A minibinder and its variants against a DUF427 domain-containing protein

The surface covered by this 67-residue minibinder was a patch of strands and loops on a DUF427 domain-containing protein, where tyrosine, tryptophan, histidine and proline rings lay among polar and charged side chains. All structures and effects below were computed, and none was confirmed by experiment.

Target sequence: MPQAPRITLHPVSQRMQVHVDGKLLVEVIKSTQTLELRETGYPPRHYFPRKDVRMDLLNTSETTTHCPFKGHTVYFSLGERRDIAWSYEQPIEGMETIAGRVAFGGDSVKVQVLNE

Starting binder sequence: QSLAEIIEDMKKYFEKYYKKYYKKSKAEELLNDFEKEIRELEKKGEKITEESGKELLKEAFHKYSPQ

A model of the two together, with the target as the first chain:
Amino acid sequence: MPQAPRITLHPVSQRMQVHVDGKLLVEVIKSTQTLELRETGYPPRHYFPRKDVRMDLLNTSETTTHCPFKGHTVYFSLGERRDIAWSYEQPIEGMETIAGRVAFGGDSVKVQVLNE
Amino acid sequence: QSLAEIIEDMKKYFEKYYKKYYKKSKAEELLNDFEKEIRELEKKGEKITEESGKELLKEAFHKYSPQ
Repeated sequence: MPQAPRITLHPVSQRMQVHVDGKLLVEVIKSTQTLELRETGYPPRHYFPRKDVRMDLLNTSETTTHCPFKGHTVYFSLGERRDIAWSYEQPIEGMETIAGRVAFGGDSVKVQVLNE
Repeated sequence: QSLAEIIEDMKKYFEKYYKKYYKKSKAEELLNDFEKEIRELEKKGEKITEESGKELLKEAFHKYSPQ
């Protein structure tokens, strides 16, 4: 039987914001440029274009990991909130569209979909 | 091929291609989780092959990387 892909990527057009400890890190106003990563058994993860992210507030972390399904992962921190964001700068074949995009995670992160 | 040989092959594969991405304590944790899971599956009667061993190792890597 054919197997569904483990990971699929879907453009989404919702207006969105991401806050970390009440600080606005991402605002996407009218864009089809956010990708929603869907993986069986996991909630969706949003990958934002770097231009929509307050990269000036983030520090590159020494933390790195490797995902066999996406590639090498680099992390970012917001002050003492360590490793609350990450990027796949050179993803593996099949995942090229997430390259350089930034995702957020952790208990201090709030992702909001806004009504127009 | 015995389970012990498969486990050893997977540890060599990790050492060659992936160990550099992890601190020593995290690498030990990953490999311990991998070995525990593969031995539990064999105790339940699962046939472990080189292919299924690689998939279990990949799942361990995935556990320690972000979605």

In the starting design, the first parent sequence, binder Tyr18 and Tyr21 in helix 1 and Tyr22 just beyond it gathered around target His66. From helix 3, Lys58 and Phe61 rested on target Pro68, Glu59 paired with target Arg6, and His62 hydrogen-bonded to target Glu39. The binder's tail, Ser65 to Gln67, lay against the target's strands.

What Y64G did, basically, was leave predicted binding as it was. Binder Tyr64, in helix 3, only grazed target Thr65, and glycine grazed target Thr65 and Tyr75. The ring apparently contributed little, and the parent sequence stayed unchanged.

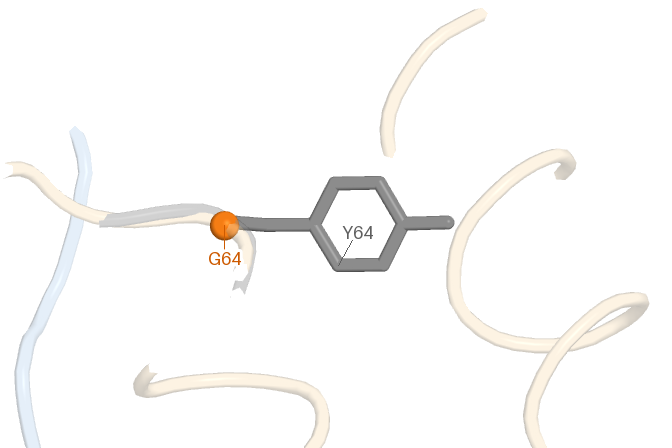
Y64G, with the old side chain gray and the new residue orange; target residues, blue in other close-ups, are too distant to appear. Each close-up shows one of several predicted models, with close polar atoms joined by dashes; some don't hold up in repeat predictions, and the text doesn't count them.

In terms of predicted binding, Y18F was neither a gain nor a loss. Either ring lay against target His66, suggesting that the hydroxyl was dispensable. Binder Phe61 lost its contact with target Pro68 at no evident cost, and Tyr18 was retained.

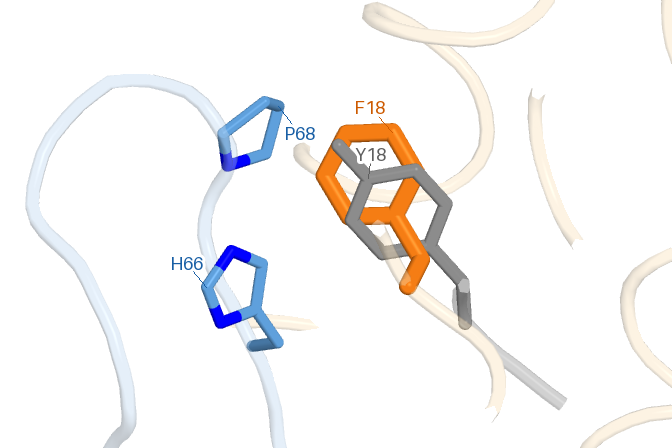
Y18F beside target His66 and Pro68.

With Y22R/F61P, affinity was expected to decrease. Binder Tyr22 had touched target Thr65 and hydrogen-bonded to the backbone of target His66, while Phe61 had covered target Pro68. The variant could not be placed reliably. Losing these rings or putting proline into a helix could each have hurt, and the effects could not be separated.

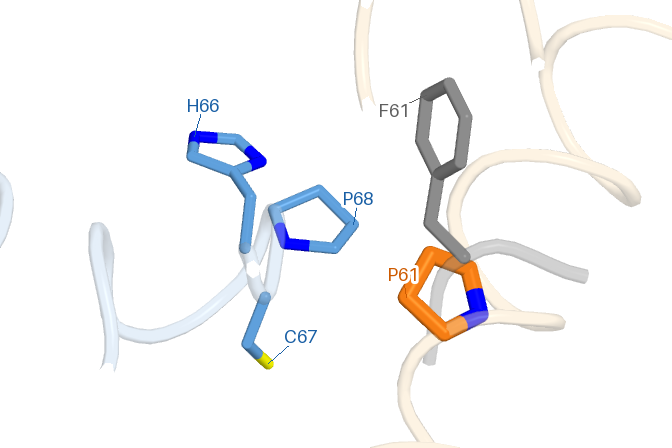
F61P with target His66, Cys67 and Pro68.

In this binder, K58L reduced modelled binding. Lysine had leaned on target Pro68, whereas the leucine variant had no dependable pose. A branched hydrocarbon may have been a poor substitute for a flexible chain with a charged tip.

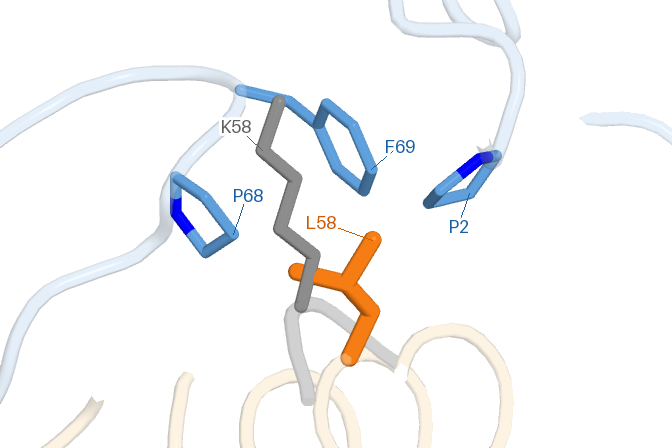
K58L near target Pro2, Pro68 and Phe69.

When the binder took on P66S, the result was a predicted loss of binding. In the tail, Pro66 had nestled among target Thr73, Tyr75, Trp86 and Tyr88, its backbone hydrogen-bonded to target Lys70 and Tyr88. The variant's placement was uncertain, but serine plausibly lacked both the nonpolar surface and the rigidity of proline.

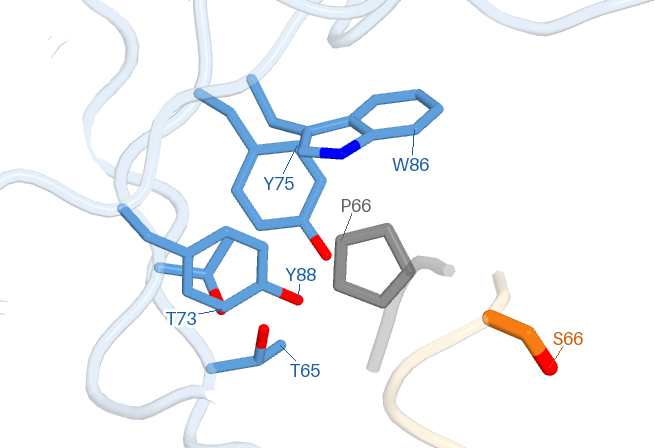
P66S laid onto the parent's pose, among target Thr73, Tyr75, Trp86 and Tyr88.

K58E seemed binding-neutral in the prediction and was not carried forward. Glutamate met target Pro68 as lysine had. Since reversing the charge was tolerated and leucine was not, polarity or flexibility probably mattered more than the sign of the charge.

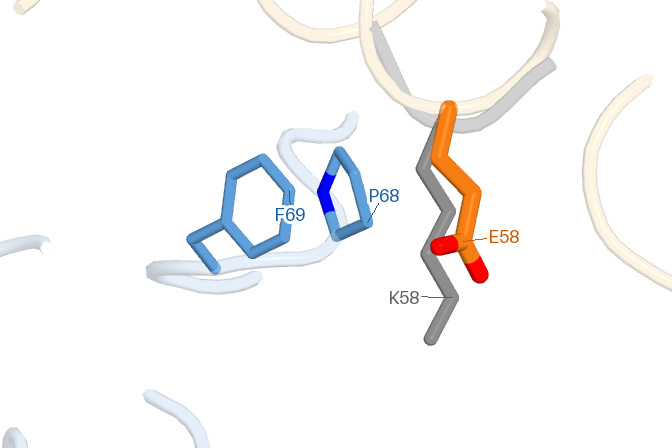
K58E beside target Pro68 and Phe69.

What S65T did was reduce predicted binding. Binder Ser65 had sat against target Cys67, and no trustworthy arrangement emerged for threonine. Its extra methyl group may have crowded the tail or altered its preferred backbone shape.

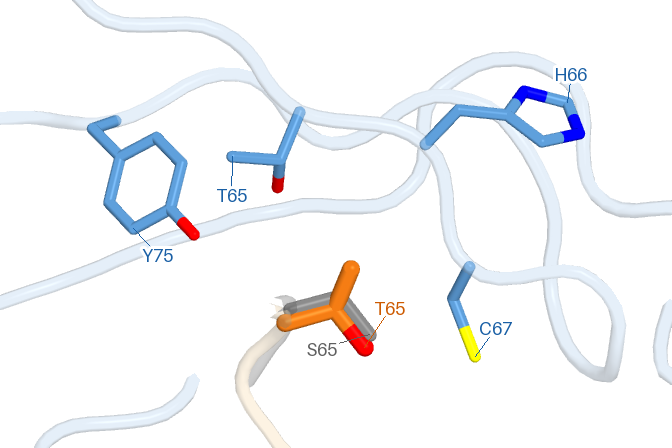
S65T with target Thr65, His66, Cys67 and Tyr75.

For computed binding, P66W was a step backward from the parent sequence. The variant's position on the target was unresolved. Tryptophan offered ample nonpolar surface, but was probably too large for the aromatic pocket that had held proline.

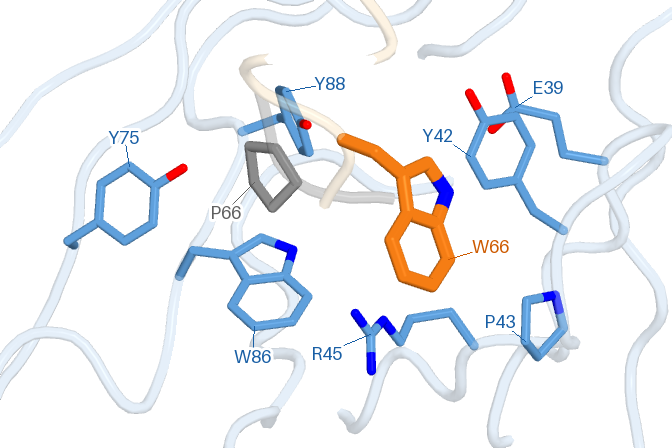
P66W among target Tyr42, Arg45, Tyr75, Trp86 and Tyr88.

With P66R, affinity was likewise expected to fall, again without a reliable pose. A long, charged side chain presumably could not reproduce the compact fit of proline against target Tyr75 and Trp86. The starting design remained the parent sequence.

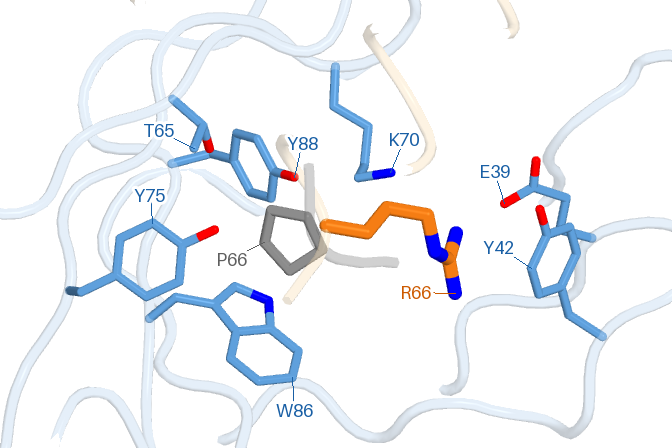
P66R laid onto the parent's pose, near target Lys70, Tyr75, Trp86 and Tyr88.

In this binder, F61I boosted predicted binding, and the variant became the parent sequence. Isoleucine in helix 3 pressed on target Pro68, as phenylalanine had. The smaller aliphatic group may have fitted the proline ring more comfortably, although the contacts alone did not explain the gain.

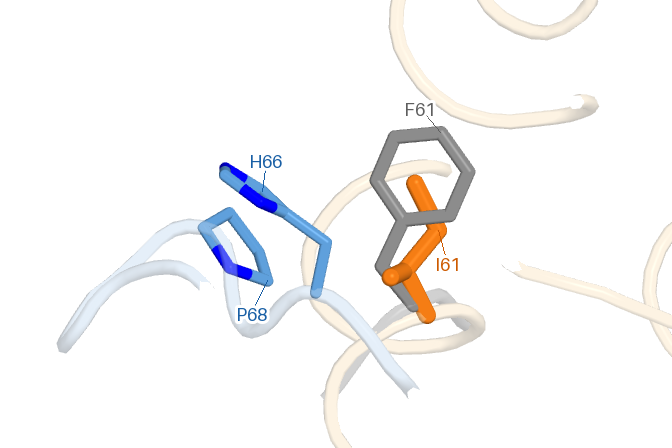
F61I beside target His66 and Pro68.

When this parent took on K58W, the result was a loss of modelled binding. Tryptophan kept the contact with target Pro68 and reached target Phe69, while binder Ser65 gained a hydrogen bond to the backbone of target His66. These additions did not account for the decline, which, like the leucine result, suggested that hydrophobic replacements were unwelcome here.

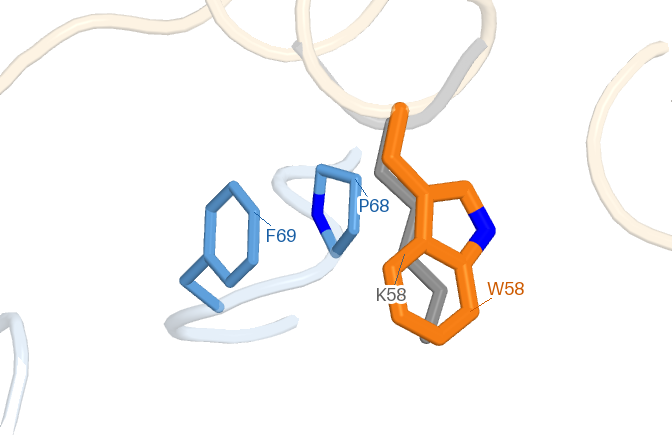
K58W with target Pro68 and Phe69.

E59W seemed to help binding in the prediction and joined F61I in the parent sequence. The salt bridge from helix 3 to target Arg6 gave way to tryptophan lying against target Ala4 and Pro5, and binder Gln67 lost its backbone hydrogen bond to target Lys70. Covering a nonpolar stretch of the target's N-terminal loop apparently outweighed those losses, perhaps because water competes strongly with exposed salt bridges.

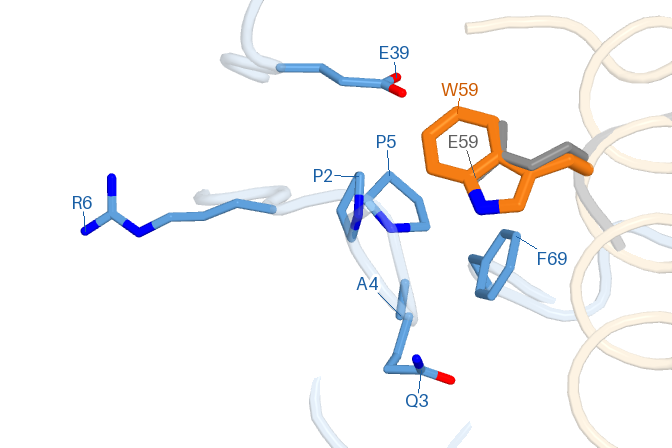
E59W alongside target Pro2, Gln3, Ala4, Pro5 and Arg6.

What Q67K did was lower predicted binding. The binder's terminal glutamine had touched target Leu37 and Tyr42 and hydrogen-bonded to the backbone of target Pro43. Lysine kept only the Tyr42 contact and an existing backbone hydrogen bond to target Tyr47. The neutral amide probably had a reach and geometry that lysine could not match.

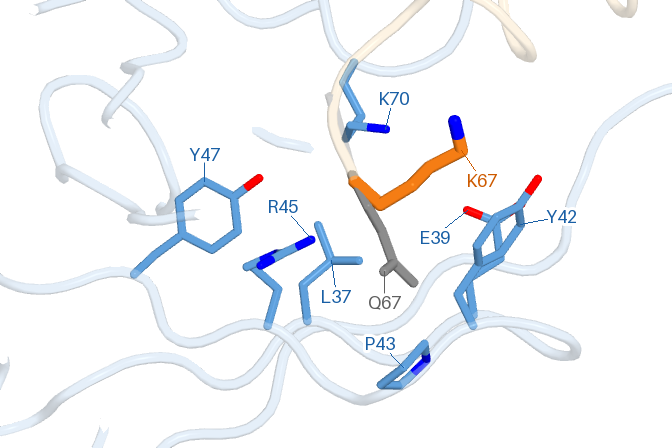
Q67K among target Leu37, Tyr42, Pro43 and Tyr47.

In terms of predicted binding, P66V was a large step backward. Valine preserved the backbone hydrogen bonds to target Lys70 and Tyr88 and still met target Tyr75 and Trp86, but it no longer fitted against target Thr73 and Tyr88. A new contact between binder Ser52 and target Met1 did not compensate. Even a small hydrophobic residue fell short, which pointed to the shape and backbone constraint of the proline ring.

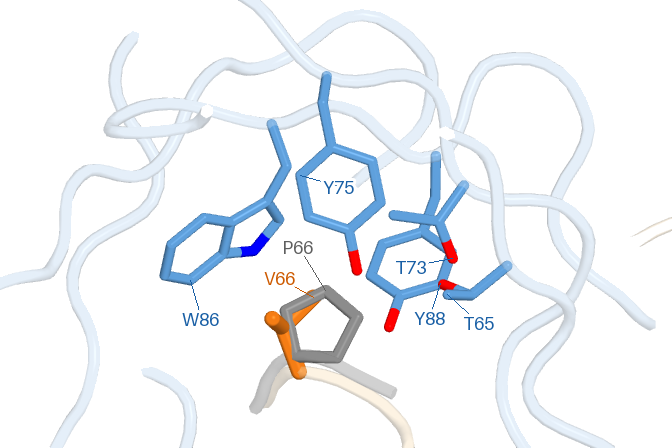
P66V among target Thr73, Tyr75, Trp86 and Tyr88.

With A60V/K63F, affinity was expected to increase, and both mutations entered the parent sequence. Neither helix 3 position made a consistent target contact before or after. Elsewhere, binder Glu55 gained a hydrogen bond to target Gln3, and binder Trp59 gained one to the backbone of target Pro2. The pair may have adjusted how the helix sat, but neither mutation could be credited alone.

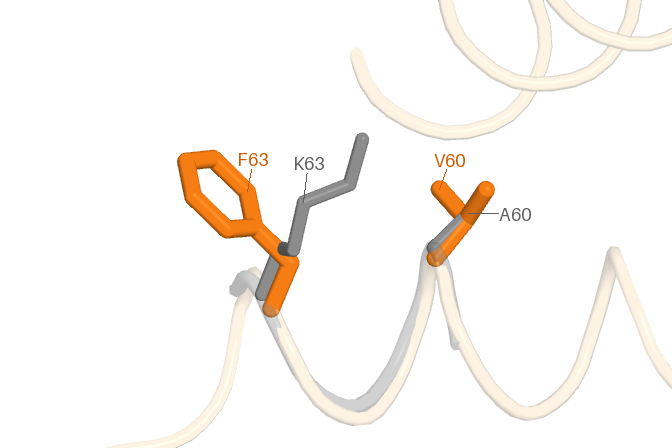
A60V/K63F, with no target residue near enough to be drawn.

In this binder, K58L/S65T sharply reduced computed binding. Leucine touched target Pro68 and Phe69, as lysine by then did, and the new threonine touched target Thr65 as well as Cys67. Binder Glu55 lost its hydrogen bond to target Gln3, while that of binder Trp59 moved from the backbone of target Pro2 to that of Gln3. Each mutation had been unfavorable alone in the starting design, so both may have contributed.

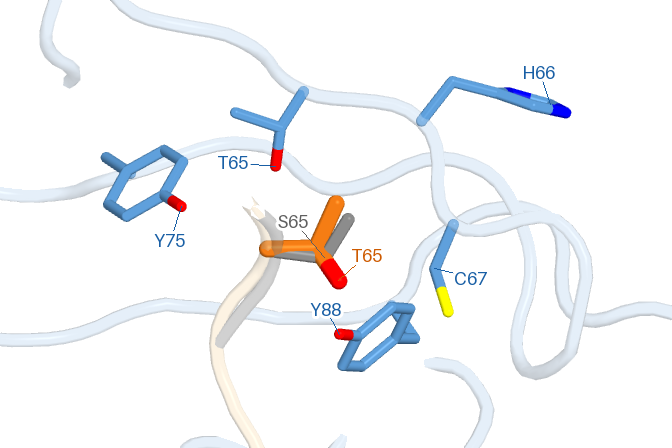
The S65T mutation of K58L/S65T, near target Thr65, Cys67 and Tyr75.

When the binder took on E55H/P66F, the result was a large predicted loss of binding. The mutations replaced the helix 3 glutamate that bonded to target Gln3 and the proline in the aromatic pocket, and the variant had no well-defined placement. The other Pro66 replacements made phenylalanine a likely cause, although histidine's share remained unknown.

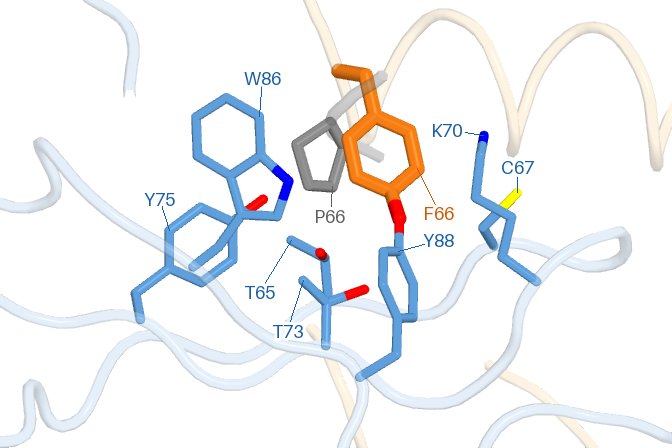
P66F among target Thr73, Tyr75, Trp86 and Tyr88.

Y18R seemed to hurt predicted binding severely. Binder Tyr18 had lain against target His66 and Pro68, whereas arginine offered only a hydrogen bond to His66. Together with the earlier tolerance of phenylalanine, this suggested that the flat aromatic face was what mattered.

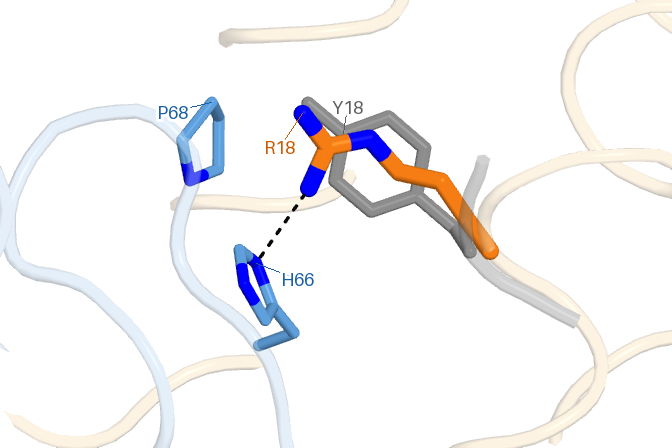
Y18R beside target His66 and Pro68.

The best design overall carried E59W/A60V/F61I/K63F. It ranked far above the start in predicted binding, and its interface was modelled with confidence.

Final binder sequence: QSLAEIIEDMKKYFEKYYKKYYKKSKAEELLNDFEKEIRELEKKGEKITEESGKELLKWVIHFYSPQ

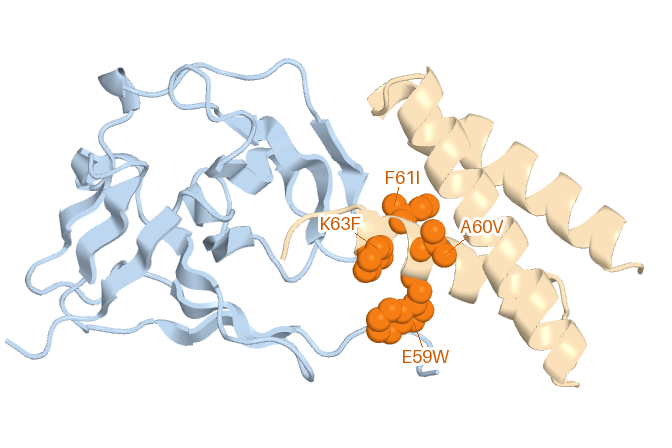
The whole final complex, with the target pale blue, the binder pale orange and the side chains of E59W/A60V/F61I/K63F as orange spheres.

Against this target, the predictions favored a binder tail with a small serine at 65 beside target Cys67, proline at 66 in the pocket lined by target Tyr75, Trp86 and Tyr88, and glutamine at 67 reaching the backbone of target Pro43. Around target His66 and Pro68, they favored an aromatic ring at binder position 18, isoleucine at 61 and a flexible residue of either charge at 58. Binder Tyr21, Tyr22 and His62 also lined the interface, though none was tested alone. Toward the target's N-terminal loop, the preference was for tryptophan at binder position 59, with the Val60 and Phe63 pair apparently helping indirectly. The predictions argued against replacing Pro66, and against threonine at 65, lysine at 67, leucine or tryptophan at 58, arginine at 18 and the Y22R/F61P pair.